# Nanobody variants against a bacterial four helix bundle protein

The nanobody covered a patch where the two ends of its target, a bacterial four helix bundle protein, lay side by side. The N-terminal stretch offered exposed backbone and acidic side chains, while the C-terminal helix offered a nonpolar surface edged with basic residues. All structures and binding effects here were computed, not measured, with each outcome resting on how a predictive model judged the interface.

Target sequence: MNYKELDAWKESMELVQLVYEITQKFPSEEKFGLVSQLRRASVSVPSNIAEGCSRSSNKEYKRFVEIALGSILELETQLIIAAKLKLIHSEHPVFKKIENTIKIMHGLIRFLKKNS

Starting nanobody: EVQLVESGGGVVQPGRSLRLSCAASGFTFSDYHMHWVRQAPGKGLEWIGNIGTPSNTYYNPSLKSLVTISRDDSTNTLYLQMNSLRAEDTAIYYCARGPVPGLVVLGPEGLDSWGKGTLVTVSS

Folding the sequences together gives this model.
Amino acid sequence: MNYKELDAWKESMELVQLVYEITQKFPSEEKFGLVSQLRRASVSVPSNIAEGCSRSSNKEYKRFVEIALGSILELETQLIIAAKLKLIHSEHPVFKKIENTIKIMHGLIRFLKKNS
Amino acid sequence: EVQLVESGGGVVQPGRSLRLSCAASGFTFSDYHMHWVRQAPGKGLEWIGNIGTPSNTYYNPSLKSLVTISRDDSTNTLYLQMNSLRAEDTAIYYCARGPVPGLVVLGPEGLDSWGKGTLVTVSS
């Protein structure tokens, strides 16, 4: 299975790009605060999906997709914080993209669990 | 058990439109890319396209302007809208499921569950 053809990886790669675009507009005082945290969490998502695909068992694949799920929830929380601080709009399209990416990851986890 | 049941086929006049439906059960419908494939009499399988979640669509380039694929995840239903039908659109139309949740497949190879098909005959 080529991880580059998975919606989970593709959507999370787009999410990384969107997070970098969003955080580029943040005030400079957030450079080592929310900007750094948001970017790190966003990059972790596709990185763990890709690493899981290199593993020899579906149980290990599932574990890495679950790590990626943890990272996207961290990212979502940090973006909600940014919205409460008025650094982004609460209706920003990034929130829907996160929701859809989470749904895709749950589908993959269900498949890997059934086929462990 | 995965079950895919196509409906909406029949005899239709050239130039008319037709909407096919595929009722899905036995799996989490929204997890999978869903596909339409057709087979004209005496011909091989022709992939029409697919739709994912979120509803990203990919079409066979030769059919792109003639068809629209949509889905309703609340009713577990896949749709194929066909417009300006021609005699060459006479075929058995199949609904099929992708092999892995969220995996992009751009043809009939490797689809893992198929309906029995519904016959569309375009005739005056």

Residues were numbered sequentially along each chain, without an antibody numbering scheme. In the starting model, the binder's CDR3 spanned both parts of the patch. Its V100 lay against target M1 and F111, P101 against target G107 and F111, and L103 against target E5 and L6. Binder G102 and V104 made backbone-to-backbone hydrogen bonds with target D7 and E5, respectively. From CDR1, D31 rested on target G107 and formed a salt bridge with target R110, while H33 hydrogen-bonded to target D7.

Each round applied one binder mutation to the incumbent, the best design up to that point.

## Round 1: P99D

The P99D variant's predicted affinity for the target decreased sharply. Binder P99, in CDR3, had only grazed target F111, yet with aspartate there the complex could not be placed reliably. So light a contact hardly explained the loss. Proline may have held the loop in shape, or a charge may have been unwelcome near the aromatic ring. The starting design remained the incumbent.

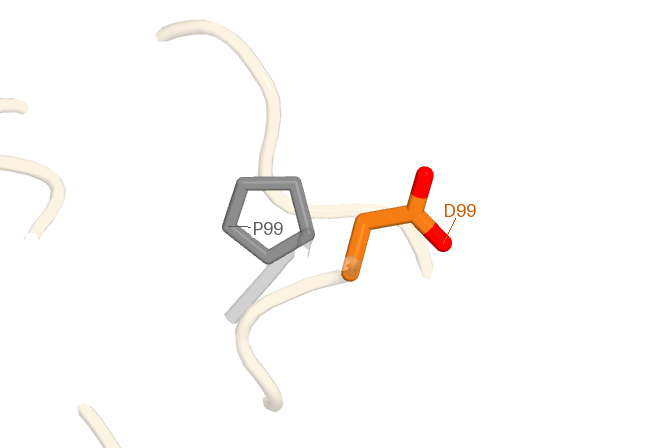
P99D, with the old side chain in gray and the new one in orange; target residues, blue in close-ups, were too distant to be drawn here. Dashes in these pictures mark polar contacts in a single prediction; the text follows the consensus of the predictions, so the two can differ.

## Round 2: L103P

Introducing L103P brought a steep decline in predicted binding. The CDR3 leucine had nestled against target E5 and L6, and the proline variant had no dependable binding mode. Proline has less reach and restricts the backbone, so it probably both removed packing and distorted the segment that hydrogen-bonded to the target. The mutation was dropped.

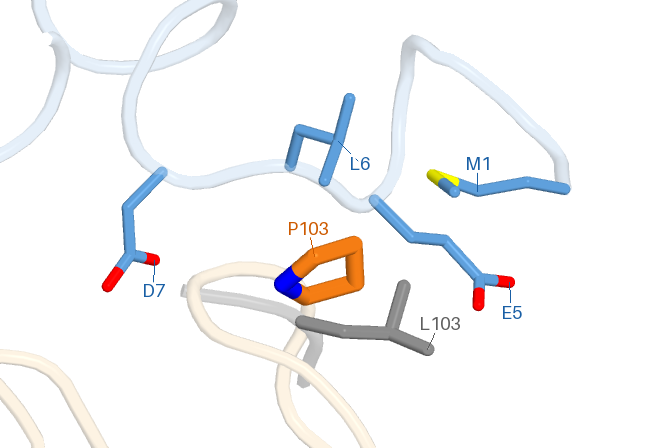
L103P laid onto the incumbent's pose, with target M1, E5, L6 and D7.

## Round 3: S30M

When introduced into this binder, S30M improved predicted binding. The CDR1 serine had made no lasting contact, whereas methionine lay against target K103. Its long, flexible side chain plausibly suited the hydrocarbon stem of the lysine. Elsewhere, binder H33 gained packing against target D7, and binder N56 gained a hydrogen bond to the same residue, so the benefit may not have been purely local. The S30M variant became the incumbent.

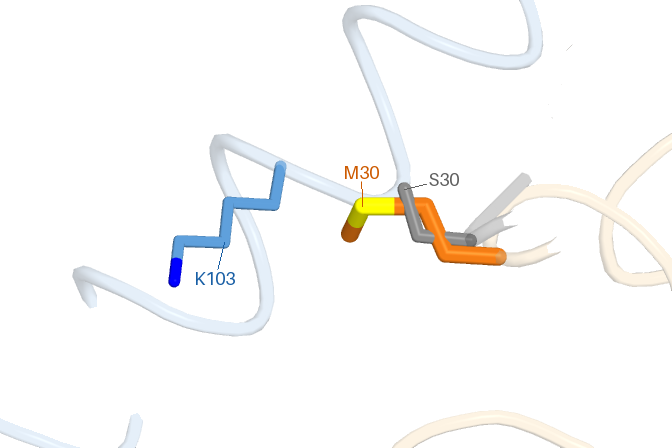
S30M beside target K103.

## Round 4: V100A

The V100A variant's computed affinity fell far below the incumbent's. This CDR3 valine had touched both target M1 and F111, linking the two ends of the target chain. With alanine, the model found no convincing placement. A lone methyl group was probably too small to fill that hydrophobic space, and valine stayed.

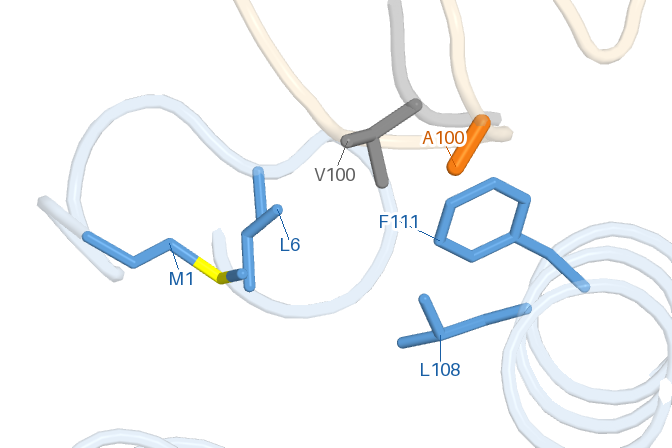
V100A with target M1, L6, L108 and F111.

## Round 5: T53I

With T53I came a decline in modelled binding. In CDR2, threonine had just brushed target I104, and isoleucine made fuller contact with it. Meanwhile, target D7 lost its packing with binder H33 and its hydrogen bond with binder N56. Isoleucine's particular shape may have fitted awkwardly, though the contacts did not settle the cause. The incumbent was unchanged.

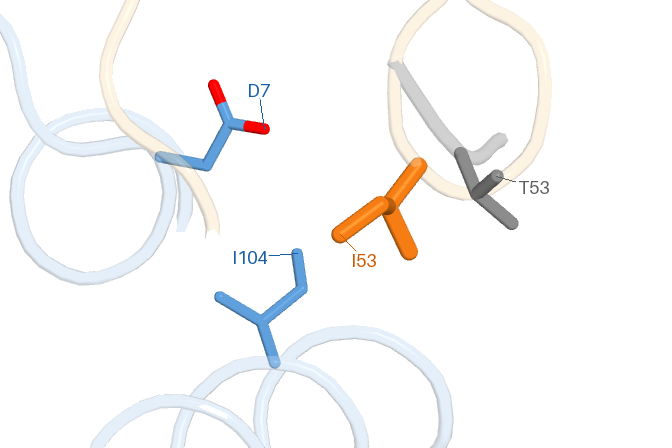
T53I with target D7 and I104.

## Round 6: G102D

Placed in the incumbent, G102D severely impaired predicted binding. The CDR3 glycine had bonded through its backbone to that of target D7, and the aspartate variant could not be docked with any certainty. Such a close approach likely left little room for a side chain, and repulsion from target D7 may have added to the cost. Glycine was retained.

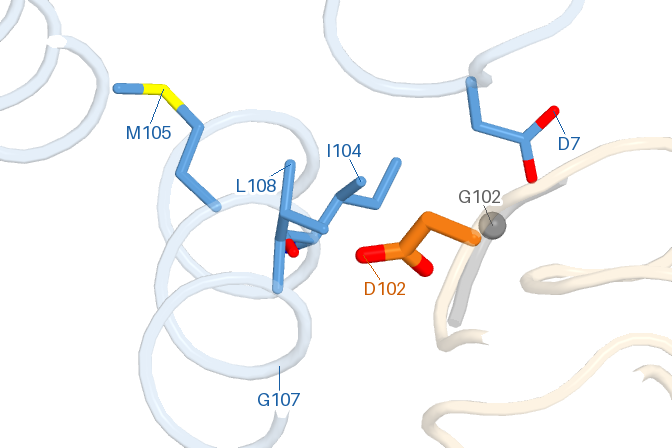
G102D laid onto the incumbent's pose, with target D7, I104, M105, G107 and L108.

## Round 7: V104Q

The V104Q variant's predicted affinity for the target increased. Glutamine kept the backbone hydrogen bond that this CDR3 position made with target E5, while binder H33's packing and binder N56's hydrogen bond to target D7 disappeared. These contacts did not explain the gain, although a polar side chain may have been more at home than valine beside charged target residues. V104Q was carried forward with S30M.

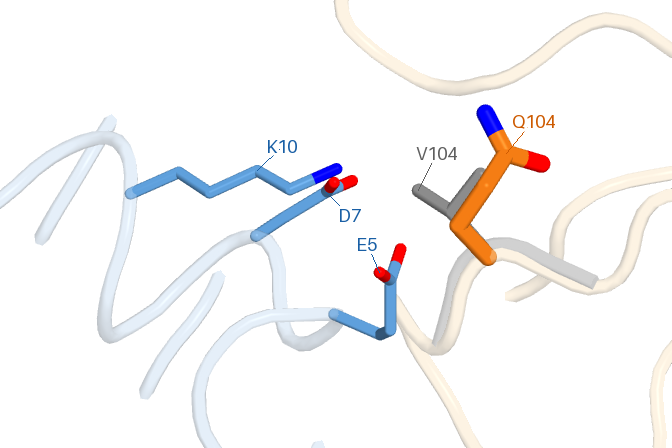
V104Q with target E5, D7 and K10.

## Round 8: Y32L

Introducing Y32L produced a large drop in computed binding. The CDR1 tyrosine had made only glancing contact with target F111, but the leucine variant had no well-defined position on the target. The ring may have supported the binder's own loops, a role that contacts with the target would not reveal. The mutation was discarded.

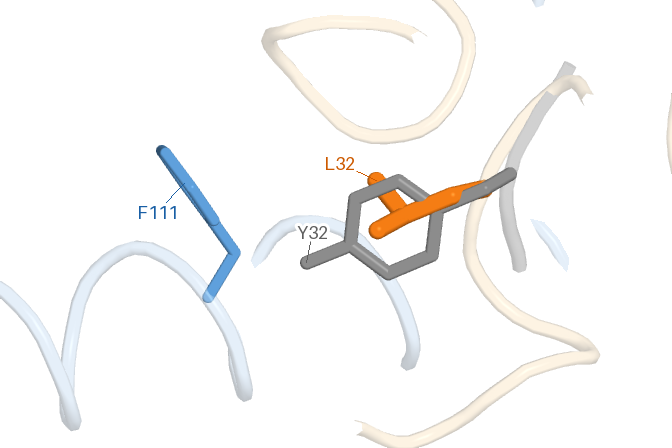
Y32L near target F111.

## Round 9: H33W

In this binder, H33W greatly weakened predicted binding. Like the CDR1 histidine it replaced, tryptophan hydrogen-bonded to target D7, and it also pressed against that residue. The contacts alone therefore gave no reason for the loss. One possibility was that the bulky double ring crowded the neighboring loops. Histidine stayed.

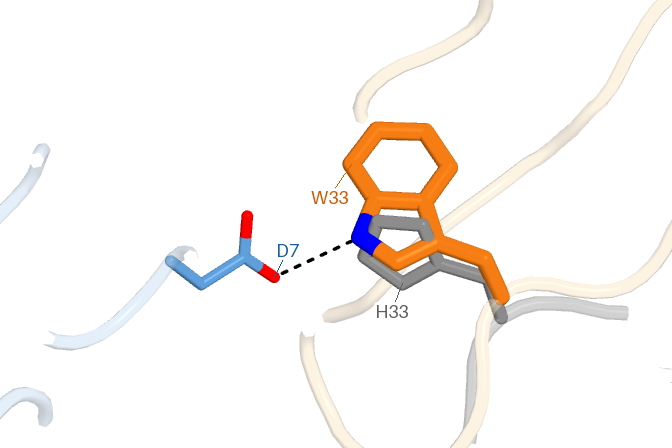
H33W beside target D7.

## Round 10: P101F

The P101F variant's modelled affinity decreased steeply. The CDR3 proline had sat against target G107 and F111, where glycine's lack of a side chain allowed a close approach to the helix. No reliable complex emerged with phenylalanine, which was probably too large for that spot and also gave up proline's backbone constraint. The incumbent stood.

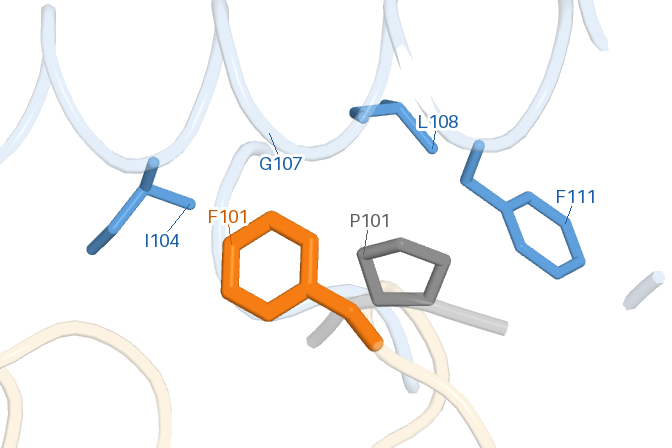
P101F with target I104, G107, L108 and F111.

## Round 11: G102E

Making the G102E mutation led to a severe decline in predicted binding. Where glycine had paired with the backbone of target D7, glutamate left the binder's placement uncertain. Moving the carboxylate farther out than in G102D offered no rescue, consistent with a shortage of space next to the backbone. Glycine was kept.

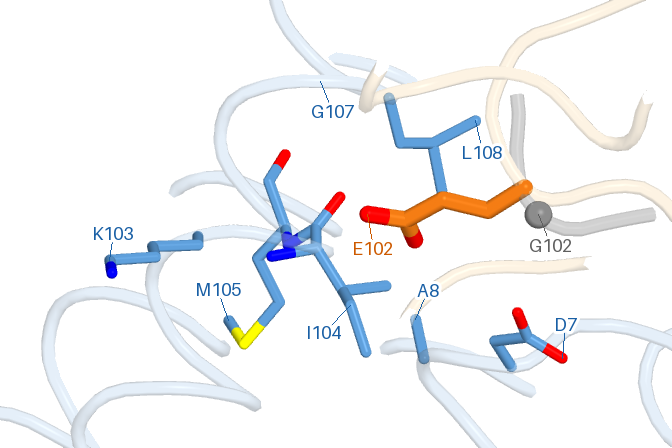
G102E laid onto the incumbent's pose, with target residues including D7, A8, I104 and L108.

## Round 12: P101L

When introduced into the incumbent, P101L badly impaired computed binding. Proline's fit against target G107 and F111 gave way to a poorly determined complex. Leucine, like phenylalanine, was hydrophobic, which suggested that this position depended on proline's compact shape or rigidity as well as its nonpolar surface. Proline remained.

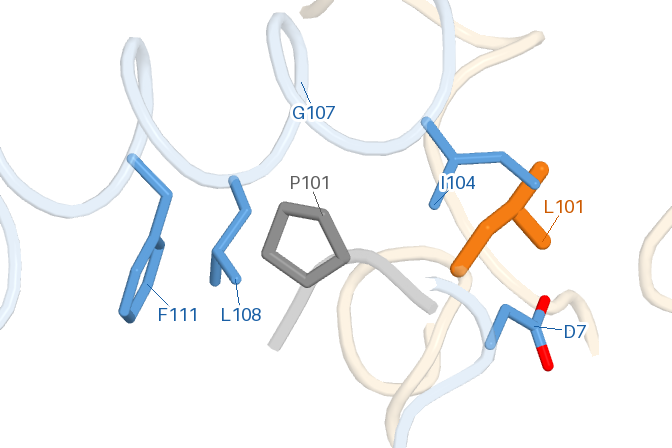
P101L laid onto the incumbent's pose, with target D7, I104, G107, L108 and F111.

## Round 13: H33Y

The H33Y variant's predicted affinity decreased. Tyrosine preserved the hydrogen bond to target D7 and added packing against it, as tryptophan had, though at a smaller cost. Both results suggested that the compact histidine ring fitted best and that extra contact with this aspartate was not enough to help. The mutation was not kept.

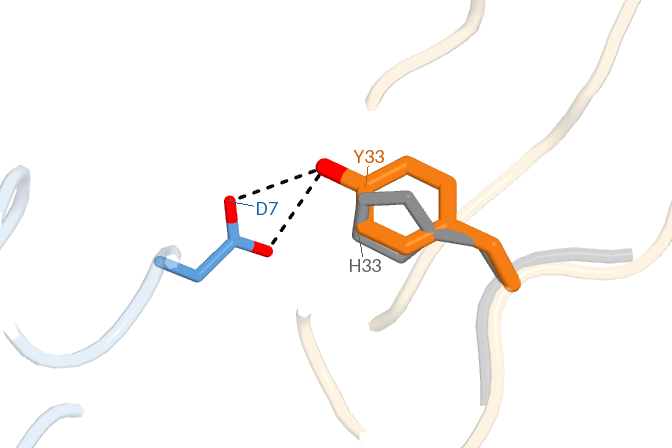
H33Y beside target D7.

## Round 14: T53F

Introducing T53F gave a large improvement in predicted binding. Threonine had only skimmed target D7 and I104, whereas phenylalanine lay across target N100, K103 and I104 on the C-terminal helix. Binder M30 also renewed its contact with target K103, which had not been steady in the incumbent.

The broad, flat ring plausibly covered neighboring helical turns in a way that isoleucine, which had reached only target I104, could not. Shape and reach thus seemed to matter more than hydrophobicity alone. T53F joined S30M and V104Q in the incumbent.

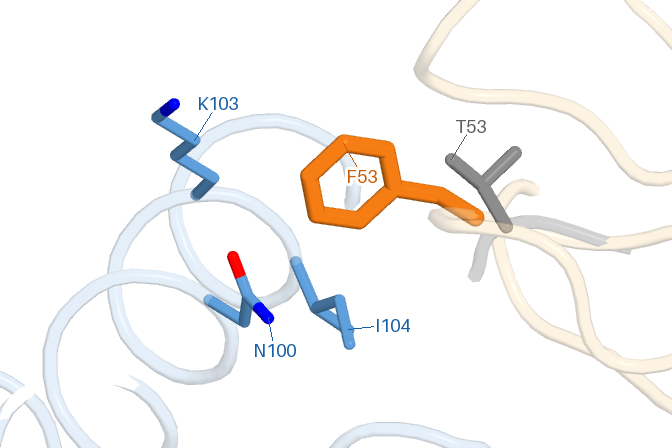
T53F with target N100, K103 and I104.

## Round 15: Q104R

Added to this binder, Q104R had essentially no effect on predicted binding. In the incumbent, glutamine both leaned on target E5 and bonded to its backbone. Arginine kept those contacts and added a salt bridge to target E5, but it also brought positive charge close to target K10. Attraction and repulsion may have roughly cancelled, and glutamine stayed.

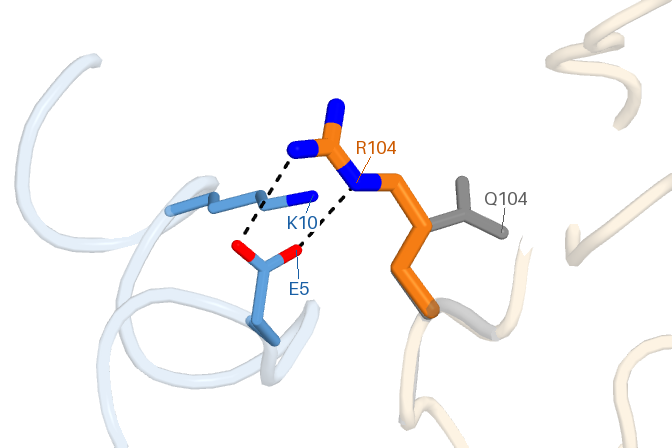
Q104R with target E5 and K10.

## Round 16: G102S

The G102S variant's computed affinity fell sharply. Serine retained the backbone hydrogen bond to target D7 and added packing against it, so no missing contact accounted for the result. That even a small, neutral side chain was costly pointed to tight space, or to a backbone conformation that glycine adopts most easily. The incumbent was unchanged.

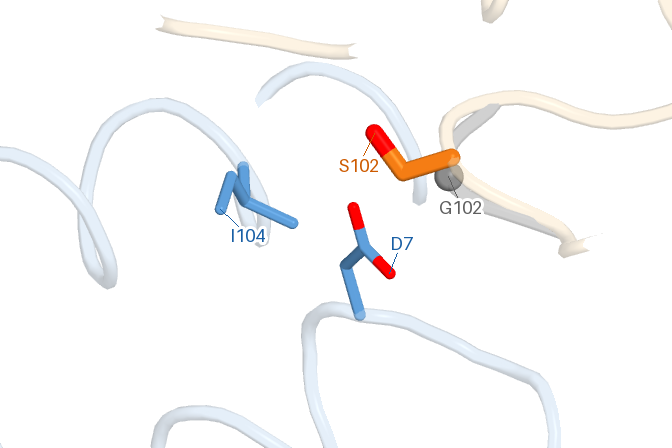
G102S with target D7 and I104.

## Round 17: D31N

With D31N came a large decline in modelled binding. Asparagine still rested on target G107, but the salt bridge from this CDR1 position to target R110 was gone, and binder F53 lost contact with target K103. Since the two side chains are nearly the same size, the missing negative charge was the likeliest cause. Aspartate was retained.

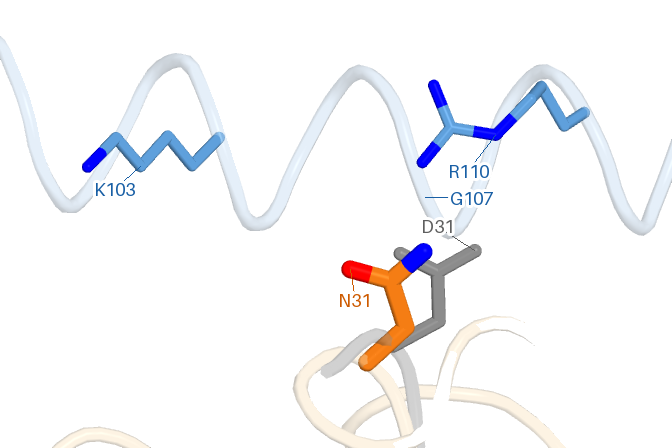
D31N with target K103, G107 and R110.

## Round 18: G102K

When placed in the incumbent, G102K strongly impaired predicted binding. Glycine's backbone pairing with target D7 gave way to a complex with no trustworthy arrangement. A positive charge might have complemented that aspartate, but acidic, neutral and basic replacements had now all fared poorly, implying that the trouble lay in having a side chain at all. The mutation was dropped.

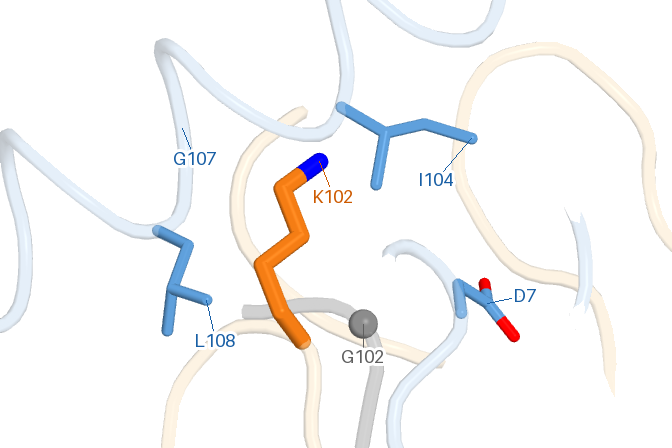
G102K with target D7, I104, G107 and L108.

## The final design

The best design overall was the incumbent from round 14, carrying S30M, T53F and V104Q. Its predicted binding was far better than that of the starting nanobody, and its interface was modelled with confidence.

Final sequence: EVQLVESGGGVVQPGRSLRLSCAASGFTFMDYHMHWVRQAPGKGLEWIGNIGFPSNTYYNPSLKSLVTISRDDSTNTLYLQMNSLRAEDTAIYYCARGPVPGLQVLGPEGLDSWGKGTLVTVSS

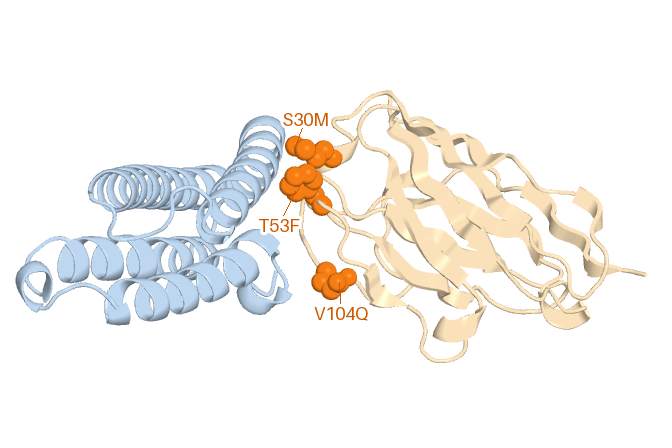
The whole final complex, with the target in pale blue, the binder in pale orange and the side chains that differ from the start as orange spheres.

## What this target wants from a binder

The predictions favored a closely fitted CDR3: valine at 100 against target M1 and F111, a compact proline at 101 against target G107 and F111, glycine at 102 for backbone pairing with target D7, and leucine at 103 against target M1, E5 and L6. Binder position 104 bonded to target E5 through its backbone and allowed more choice, with glutamine preferred to valine and arginine about equal to glutamine.

Along the target's C-terminal helix, they favored an aromatic ring at binder position 53 covering target N100, K103 and I104, a flexible methionine at 30 against target K103, and a negative charge at 31 facing target R110. At binder position 33, histidine was the best partner tried for target D7.

The binder changes to avoid, by these predictions, were adding a side chain at 102, enlarging 33 or 101, shrinking 100, neutralizing 31, and placing proline at 103 or isoleucine at 53. Binder P99 and Y32 were also best left alone despite their light contact with the target, possibly because they shaped the loops that carried the interface.